User: The target is a PAS domain-containing protein from Anaerolineae, possibly just one domain of it: MKKITKLPAFIHTVDANDVLTDVNDHWLRFAQQNDAPHLTRQVVIGHSLWDFIAGFETPHLYKLMMQQVRQSQRRLVFTYRCDSPNFRRYMQMEIVPLAHQGLEYRNYLLREEPRDRVRLLDPTIGRNQELLMMCSWCNRVHCDNVWLPVEDAVKTLGLFALSELPQITHGICPDCALSFKNLT

The starting nanobody, numbered sequentially along its chain, is: QVQLQESGGGSVQAGGSLKLSCAASGRTLSNFLIGWFRQAPGQDREFVATINKRGRTSYADSVKGRFTISRDNAKNTGYLQMNSLKPEDTAVYYCAAGEFDLFFPVAKGNYWGQGTQVTVSS

Here is the predicted structure of the unmutated complex.
């Protein structure tokens, strides 16, 4: 049996209508430490989860997983990436059914690896009209016919010299799409 | 790539009113969570108010009933109406606009204005 990393989980809960009912202190602390000071308990509790989600494709995938957990009453567990400009972040998500069709989301930061800053992931950098697709699960970037880690994509596309970078749009790469289908 | 410019600060006597504006350029604010924060000298930055993309608002207890946050997406501008001002409201007020993912509470984009001074004298 492999040892599980003893890290505090970032926990939030929703009711049957996807309205936030609780967030734990670790969730709040992480938000403040990661440039999200807007996200306080009084701001988020009692409001729909979907009022706070950016993008269009990510909500669809989460709605499918939430629907599956509610229907099966079995938890889902999967790993994903949520990188910042200076860190690779390896995450684990648990979606746990609660009474009355509620759900509990448990996020664990499994590993955080420092790296040279990746400007592509810096939200303060100016953006041009070009679009780059990034996988919401693994954070790889679609380059021609392959999906590359962000560091390799920046190098391959020659992005380090640009004053304005392409805009990031989110989708799902084939490998992650297959993994998603295998989450039964 | 979103630039925020606050305006409307200044000096007023206690009991007075001010209206702060936060004008955005670069991108529309329509999907952003707009917030106002303040910082007095020697203190940590303090949450004041937020308004989400659906128009729902939240306020710090210290300003509830006196301050009103609003947004005008057609003008790409957020506002903070401050009534019944007290000396303890004296601070630099900052507008912030953020895009977030609540499944993992980090900013996908968070932009700050330069701040505008509000001074309330007794």

All structures and binding outcomes here are computed predictions, not measurements.

The first candidate has valine in place of Phe103 and alanine in place of Pro105, both in CDR3. Phe103 touches the target's Leu49, Trp50, Ile53, Tyr62 and Tyr105, while Pro105 meets its Trp27, Phe30 and Ala31. Should we expect the binder to improve?

Expert: No, expect a large decline, with no reliable placement on the target. Both substitutions remove nonpolar surface, and losing proline may loosen the loop, but their effects cannot be separated here. The starting nanobody remains the working design.

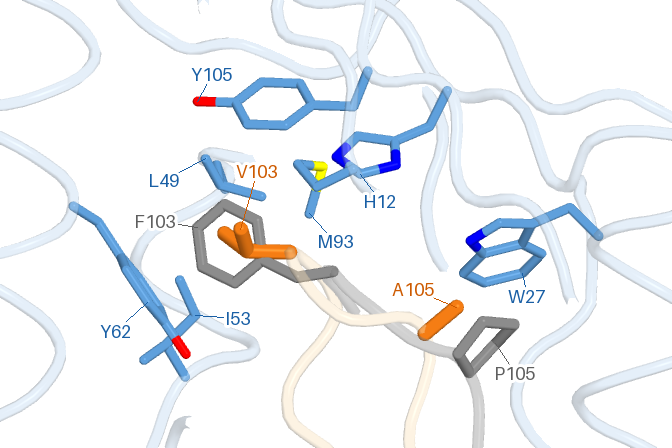
Valine at 103 and alanine at 105 near the target's Trp27, Leu49 and Tyr62, with old side chains gray, new ones orange and target residues blue. Here and below, any dashes link polar atoms that lie close in one sampled model; some don't hold up in repeat predictions, and the text doesn't count them.

User: CDR1's Leu33 rests against the target's His38. In the model, does arginine in its place tighten or loosen the complex?

Expert: It loosens the modelled complex greatly, leaving the binding position uncertain. A long, charged side chain probably suits this largely nonpolar patch poorly.

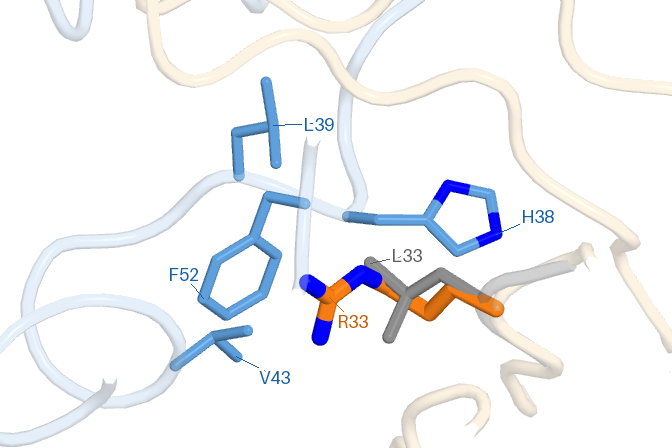
Arginine at 33, superimposed on the earlier pose, near the target's His38, Val43 and Phe52.

User: Take methionine in place of Leu33, beside the target's His38, and tryptophan in place of Pro105, against its Trp27, Phe30 and Ala31. Does that reduce affinity?

Expert: No, predicted affinity stays about the same, and the working design is unchanged. Both keep the old contacts, with methionine also reaching the target's Val43 and Phe52, and tryptophan its Ala36 and Leu39. The binder's Leu102 and Phe103 lose contact with the target's Leu49, so gains and losses may cancel.

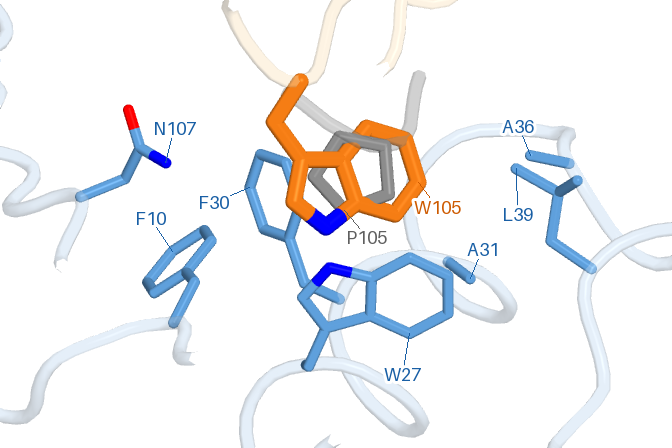
Tryptophan at 105 near the target's Trp27, Phe30, Ala31, Ala36 and Leu39.

User: In CDR3, Phe104 touches the target's Phe10, Phe30, Cys82 and Met91, and Asn110 hydrogen-bonds to its Asp35. With tyrosine in place of Phe104 and aspartate in place of Asn110, should we expect improvement?

Expert: No, expect a steep decline and no dependable pose. The new aspartate could repel the target's Asp35, though the tyrosine may also contribute.

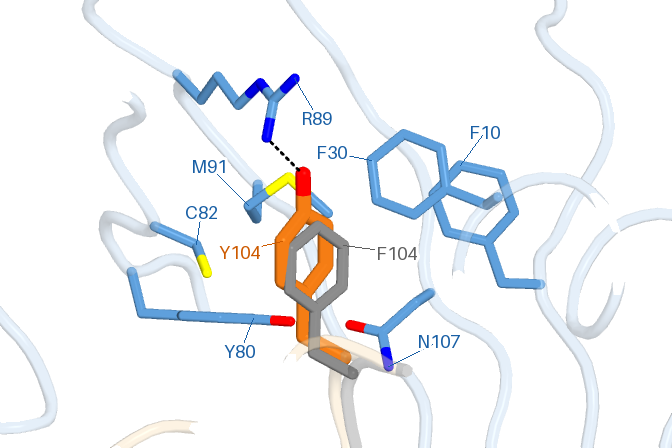
Tyrosine at 104 near the target's Phe10, Phe30, Cys82 and Met91.

User: CDR3's Glu99 has no consistent contact with the target. Does tyrosine in its place tighten or loosen the complex?

Expert: It loosens the modelled complex, and the pose becomes uncertain. The contacts do not explain this, though a bulky ring might disturb the loop.

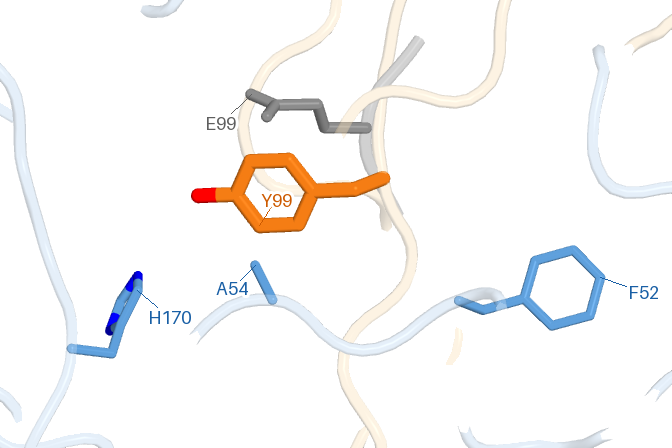
Tyrosine at 99 with the target's Phe52, Ala54 and His170.

User: CDR3's Phe100 lies against the target's Ala36, His38 and Leu39, and Leu102 against its Trp27, Leu39, Val44, Leu49 and Phe52. Does alanine in place of Phe100, with phenylalanine in place of Leu102, reduce affinity?

Expert: Yes, predicted affinity falls sharply, and no convincing complex forms. Alanine may leave a gap while phenylalanine crowds its pocket. Either could be responsible.

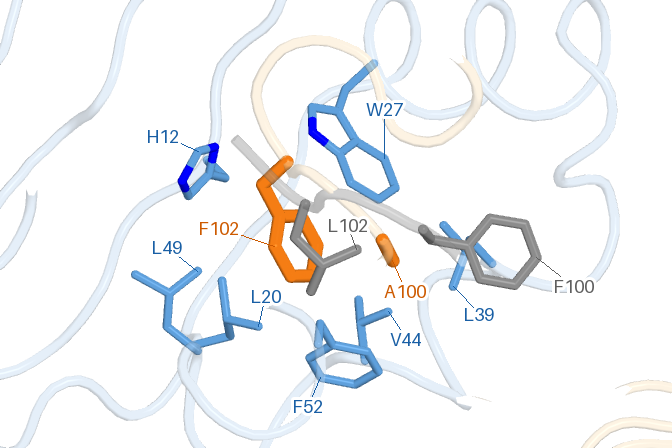
Alanine at 100 and phenylalanine at 102 near the target's Trp27, Leu39, Leu49 and Phe52.

User: Ala96, at the base of CDR3, hydrogen-bonds through its backbone to the target's His38. Should we expect methionine in its place to help?

Expert: No, expect a large decline, with the binder's placement unresolved. The bond needs no side chain, and a longer one may obstruct the close approach of that histidine.

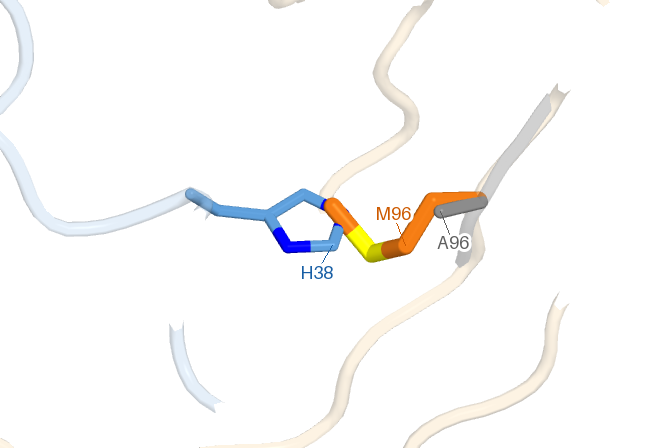
Methionine at 96, superimposed on the earlier pose, beside the target's His38.

User: Does tryptophan in place of Phe100, against the target's Ala36, His38 and Leu39, tighten or loosen the complex?

Expert: It loosens the modelled complex considerably, and no trustworthy pose emerges. Tryptophan is still aromatic, but its double ring is probably the wrong shape for this space.

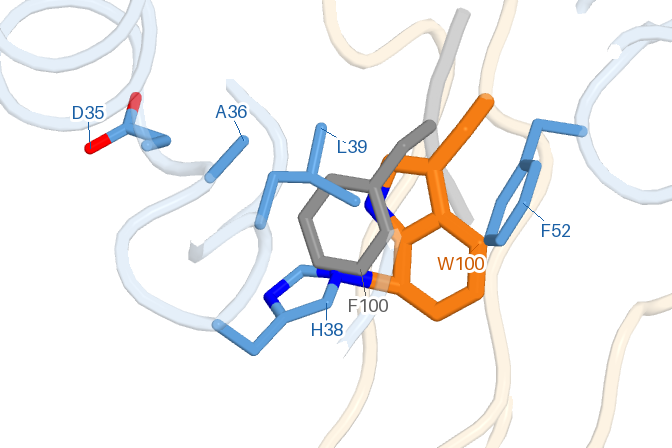
Tryptophan at 100 near the target's Ala36, His38 and Leu39.

User: Consider leucine in place of Glu99, which lacks a stable contact, and asparagine in place of Phe103, whose ring touches the target's Leu49, Trp50, Ile53, Tyr62 and Tyr105. Does that reduce affinity?

Expert: No, it raises predicted affinity, and this candidate becomes the working design. Leu99 also makes no lasting contact, while Asn103 hydrogen-bonds to the target's Tyr62 and touches its Asn107. Nearby, the binder's Leu102 trades several partners for the target's Leu20. A small amide may suit the polar groups around position 103, but the gain belongs to the pair.

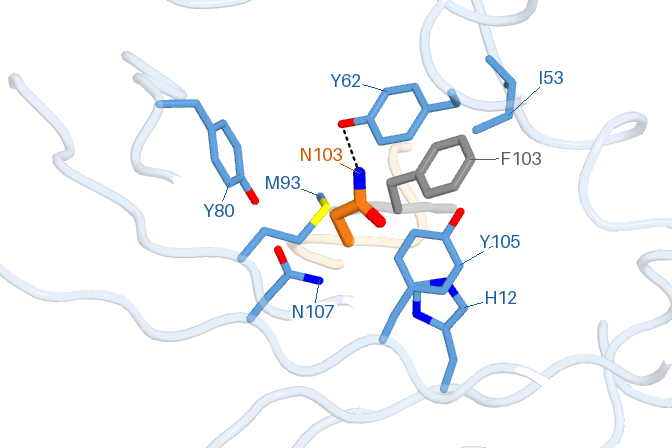
Asparagine at 103 near the target's His12, Tyr62, Tyr105 and Asn107.

User: CDR2's Ser58 hydrogen-bonds to the backbone of the target's Gln42 and touches its Val43. The binder's Phe104 now meets the target's Phe10, Phe30, Cys82, Arg89, Met91 and Leu109. Should we expect improvement with glycine in place of both?

Expert: No, expect a severe decline and no settled pose. Glycines remove both side chains and add backbone flexibility, which could destabilize either loop.

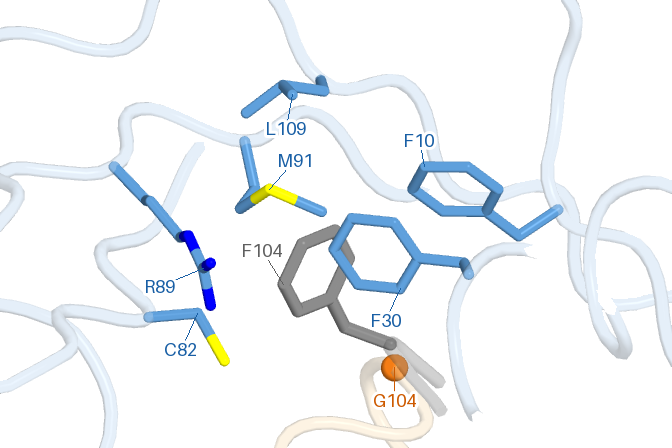
Glycine at 104 near the target's Phe10, Phe30, Cys82 and Met91.

User: Does alanine alone in place of Pro105, which now touches the target's Phe10, Trp27, Phe30 and Ala31, tighten or loosen the complex?

Expert: It loosens the modelled complex greatly, with no clear binding position. Since tryptophan was tolerated here alongside Met33, lost nonpolar surface seems a likelier cause than lost rigidity alone.

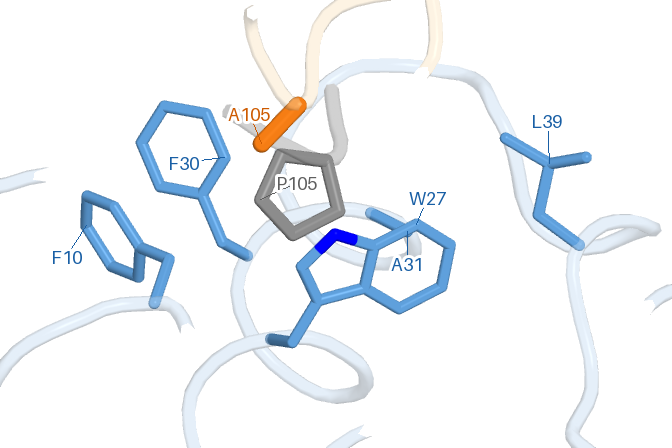
Alanine at 105 near the target's Phe10, Trp27, Phe30 and Ala31.

User: Does leucine in place of Phe100, next to the target's Ala36, His38 and Leu39, reduce affinity?

Expert: Yes, predicted affinity drops steeply, and the pose is unreliable. Being hydrophobic appears insufficient here, perhaps because a branched chain cannot match the ring's flat face.

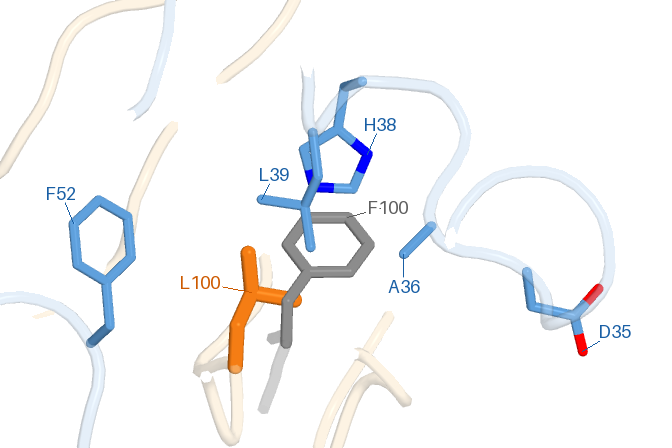
Leucine at 100 near the target's Ala36, His38 and Leu39.

User: Take tyrosine in place of Phe100, at that same patch, and histidine in place of Asn110, which hydrogen-bonds to the side chain and backbone of the target's Asp35. Should we expect improvement?

Expert: No, expect a decline. Tyr100 keeps the ring's contacts and adds a hydrogen bond to the target's His38. His110 touches the target's Pro37 but gives up the Asp35 bonds. That loss is a plausible cost, although the tyrosine may be unfavorable too.

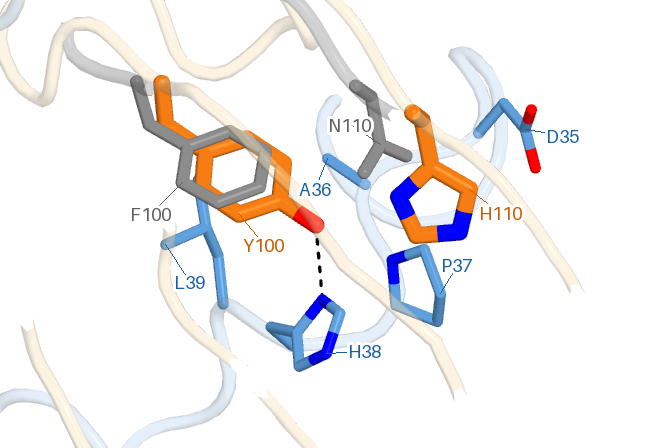
Tyrosine at 100 and histidine at 110 near the target's Asp35, Pro37 and His38.

User: CDR2's Thr50 sits against the target's His38 and Val43. Does valine in its place tighten or loosen the complex?

Expert: It tightens the modelled complex, and this candidate becomes the working design. Val50 keeps both contacts, and the backbone of the binder's Leu102 gains a hydrogen bond to the target's His12. Valine preserves threonine's shape while exchanging a hydroxyl for a methyl, which probably suits the target's nonpolar Val43 better.

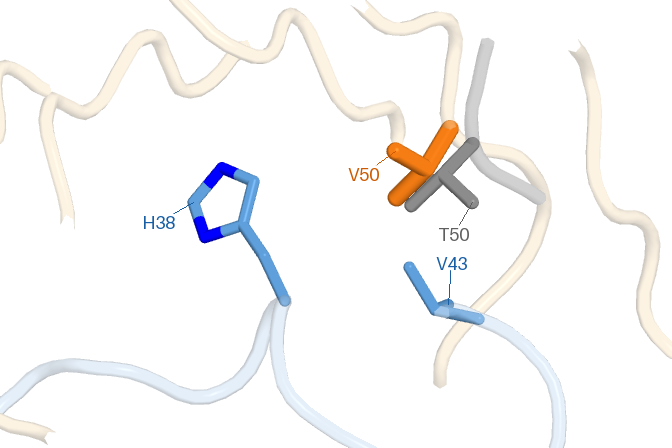
Valine at 50 beside the target's His38 and Val43.

User: CDR2's Asn52 only grazes the target's Asp51. Does histidine in its place reduce affinity?

Expert: Yes, predicted affinity falls a long way. His52 hydrogen-bonds to the backbone of the target's Val43 and touches its His47 and Phe52. However, the binder's Val50 and Ala96 lose their contacts with the target's His38, and Ser58 loses Val43. The ring seems to gain its contacts by displacing more useful ones.

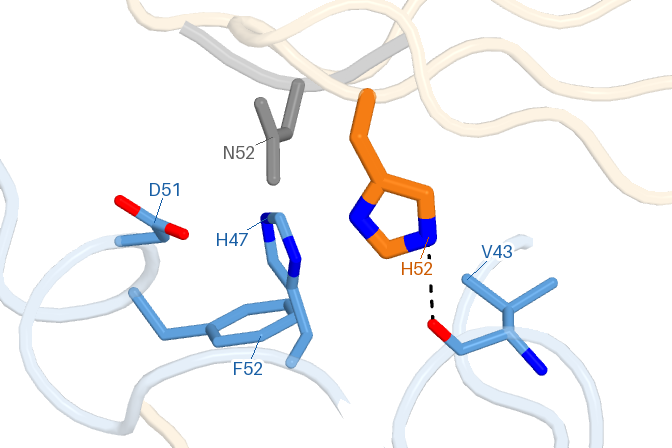
Histidine at 52 near the target's Val43, His47, Asp51 and Phe52.

User: Should we expect improvement from tyrosine alone in place of Phe100, against the target's Ala36, His38 and Leu39?

Expert: No, expect a large decline. Tyrosine keeps those contacts and again hydrogen-bonds to the target's His38, so the contacts do not explain the result. Burying its hydroxyl may cost more than the bond repays.

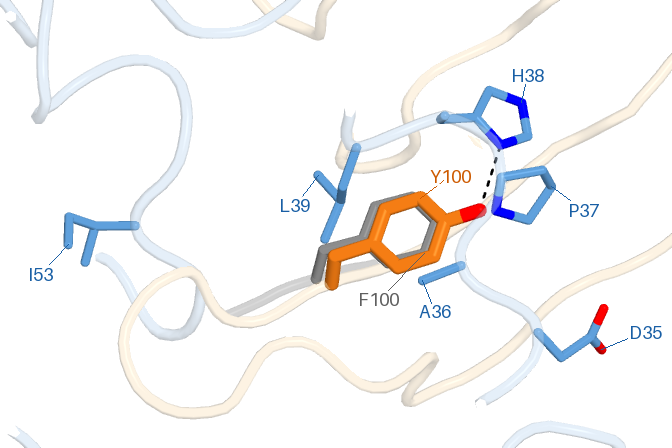
Tyrosine at 100 near the target's Ala36, His38 and Leu39.

User: Val50 touches the target's His38 and Val43, and CDR3's Val106 touches its Phe30 and Asn34. Does threonine back in place of Val50, with isoleucine in place of Val106, tighten or loosen the complex?

Expert: It loosens the modelled complex markedly. Thr50 retains only the target's Val43, Ile106 trades its Phe30 for Cys82, and the binder's Leu102 loses the bond to His12. Undoing the favorable valine probably accounts for part of this, so isoleucine's share is unclear.

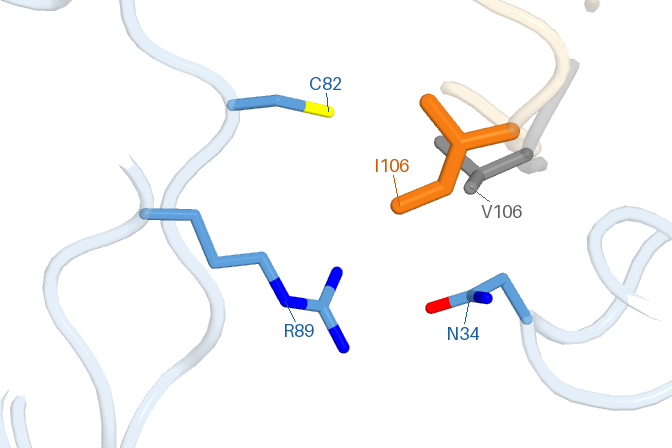
Isoleucine at 106 near the target's Asn34, Cys82 and Arg89, with the old binder superimposed on the new pose.

User: Does glutamine in place of Phe104, which contacts the target's Phe10, Phe30, Cys82, Arg89, Met91 and Leu109, reduce affinity?

Expert: No, it raises predicted affinity greatly, and this candidate becomes the working design. The pose shifts, and Gln104 lies against the target's Tyr80 instead. The binder's Gln1 reaches the target's Glu164, and Val2 gains a backbone hydrogen bond with its Arg127 and contact with Gln167, while Ser58 loses its bond to Gln42. A flexible polar chain may permit a better overall seating than the ring did, despite having fewer partners itself.

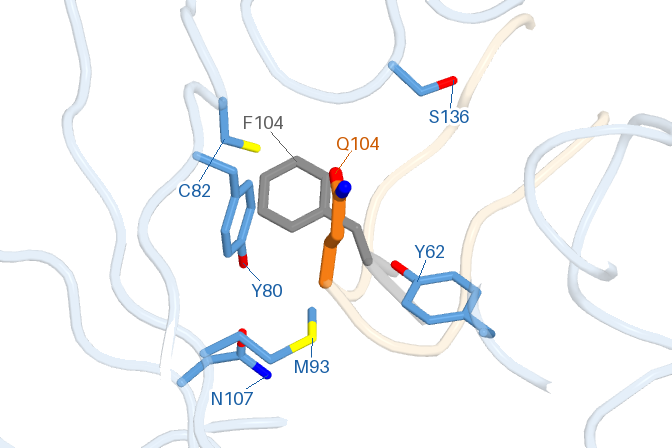
Glutamine at 104 near the target's Tyr80, Cys82 and Met93, with the old binder superimposed on the new pose.

User: Which design comes out best, and what does this target want from a binder?

Expert: The best carries valine in place of Thr50, leucine in place of Glu99, asparagine in place of Phe103 and glutamine in place of Phe104. It is predicted to bind far better than the start, with a confidently modelled interface.

Its sequence is: QVQLQESGGGSVQAGGSLKLSCAASGRTLSNFLIGWFRQAPGQDREFVAVINKRGRTSYADSVKGRFTISRDNAKNTGYLQMNSLKPEDTAVYYCAAGLFDLNQPVAKGNYWGQGTQVTVSS

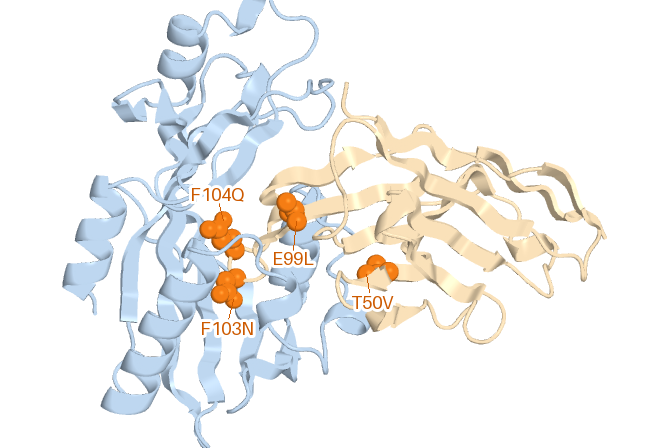
The whole final complex, with the target pale blue, the binder pale orange and side chains that differ from the start as orange spheres.

CDR3 carries most of the interface. The predictions favor phenylalanine at 100 against the target's Ala36, His38 and Leu39, leucine at 102 among its Trp27, Leu49 and Phe52, and proline at 105 against its Trp27 and Phe30. Between these nonpolar anchors they favor amides: Gln104 beside the target's Tyr80, and Asn103, introduced together with Leu99, which now hydrogen-bonds to the target's His12 and Tyr105.

Around the target's His38 and Val43, they favor nonpolar side chains at binder positions 33 and 50, with small ones at 52 and 96. The binder's Asn110 preserves hydrogen bonds to the target's Asp35, though it was never changed alone.

They disfavor every tested replacement of the binder's Phe100, along with arginine at 33, histidine at 52, methionine at 96, tyrosine at 99 and alanine at 105. On this target, extra contacts at one residue count for little in the predictions unless the surrounding interface also fits.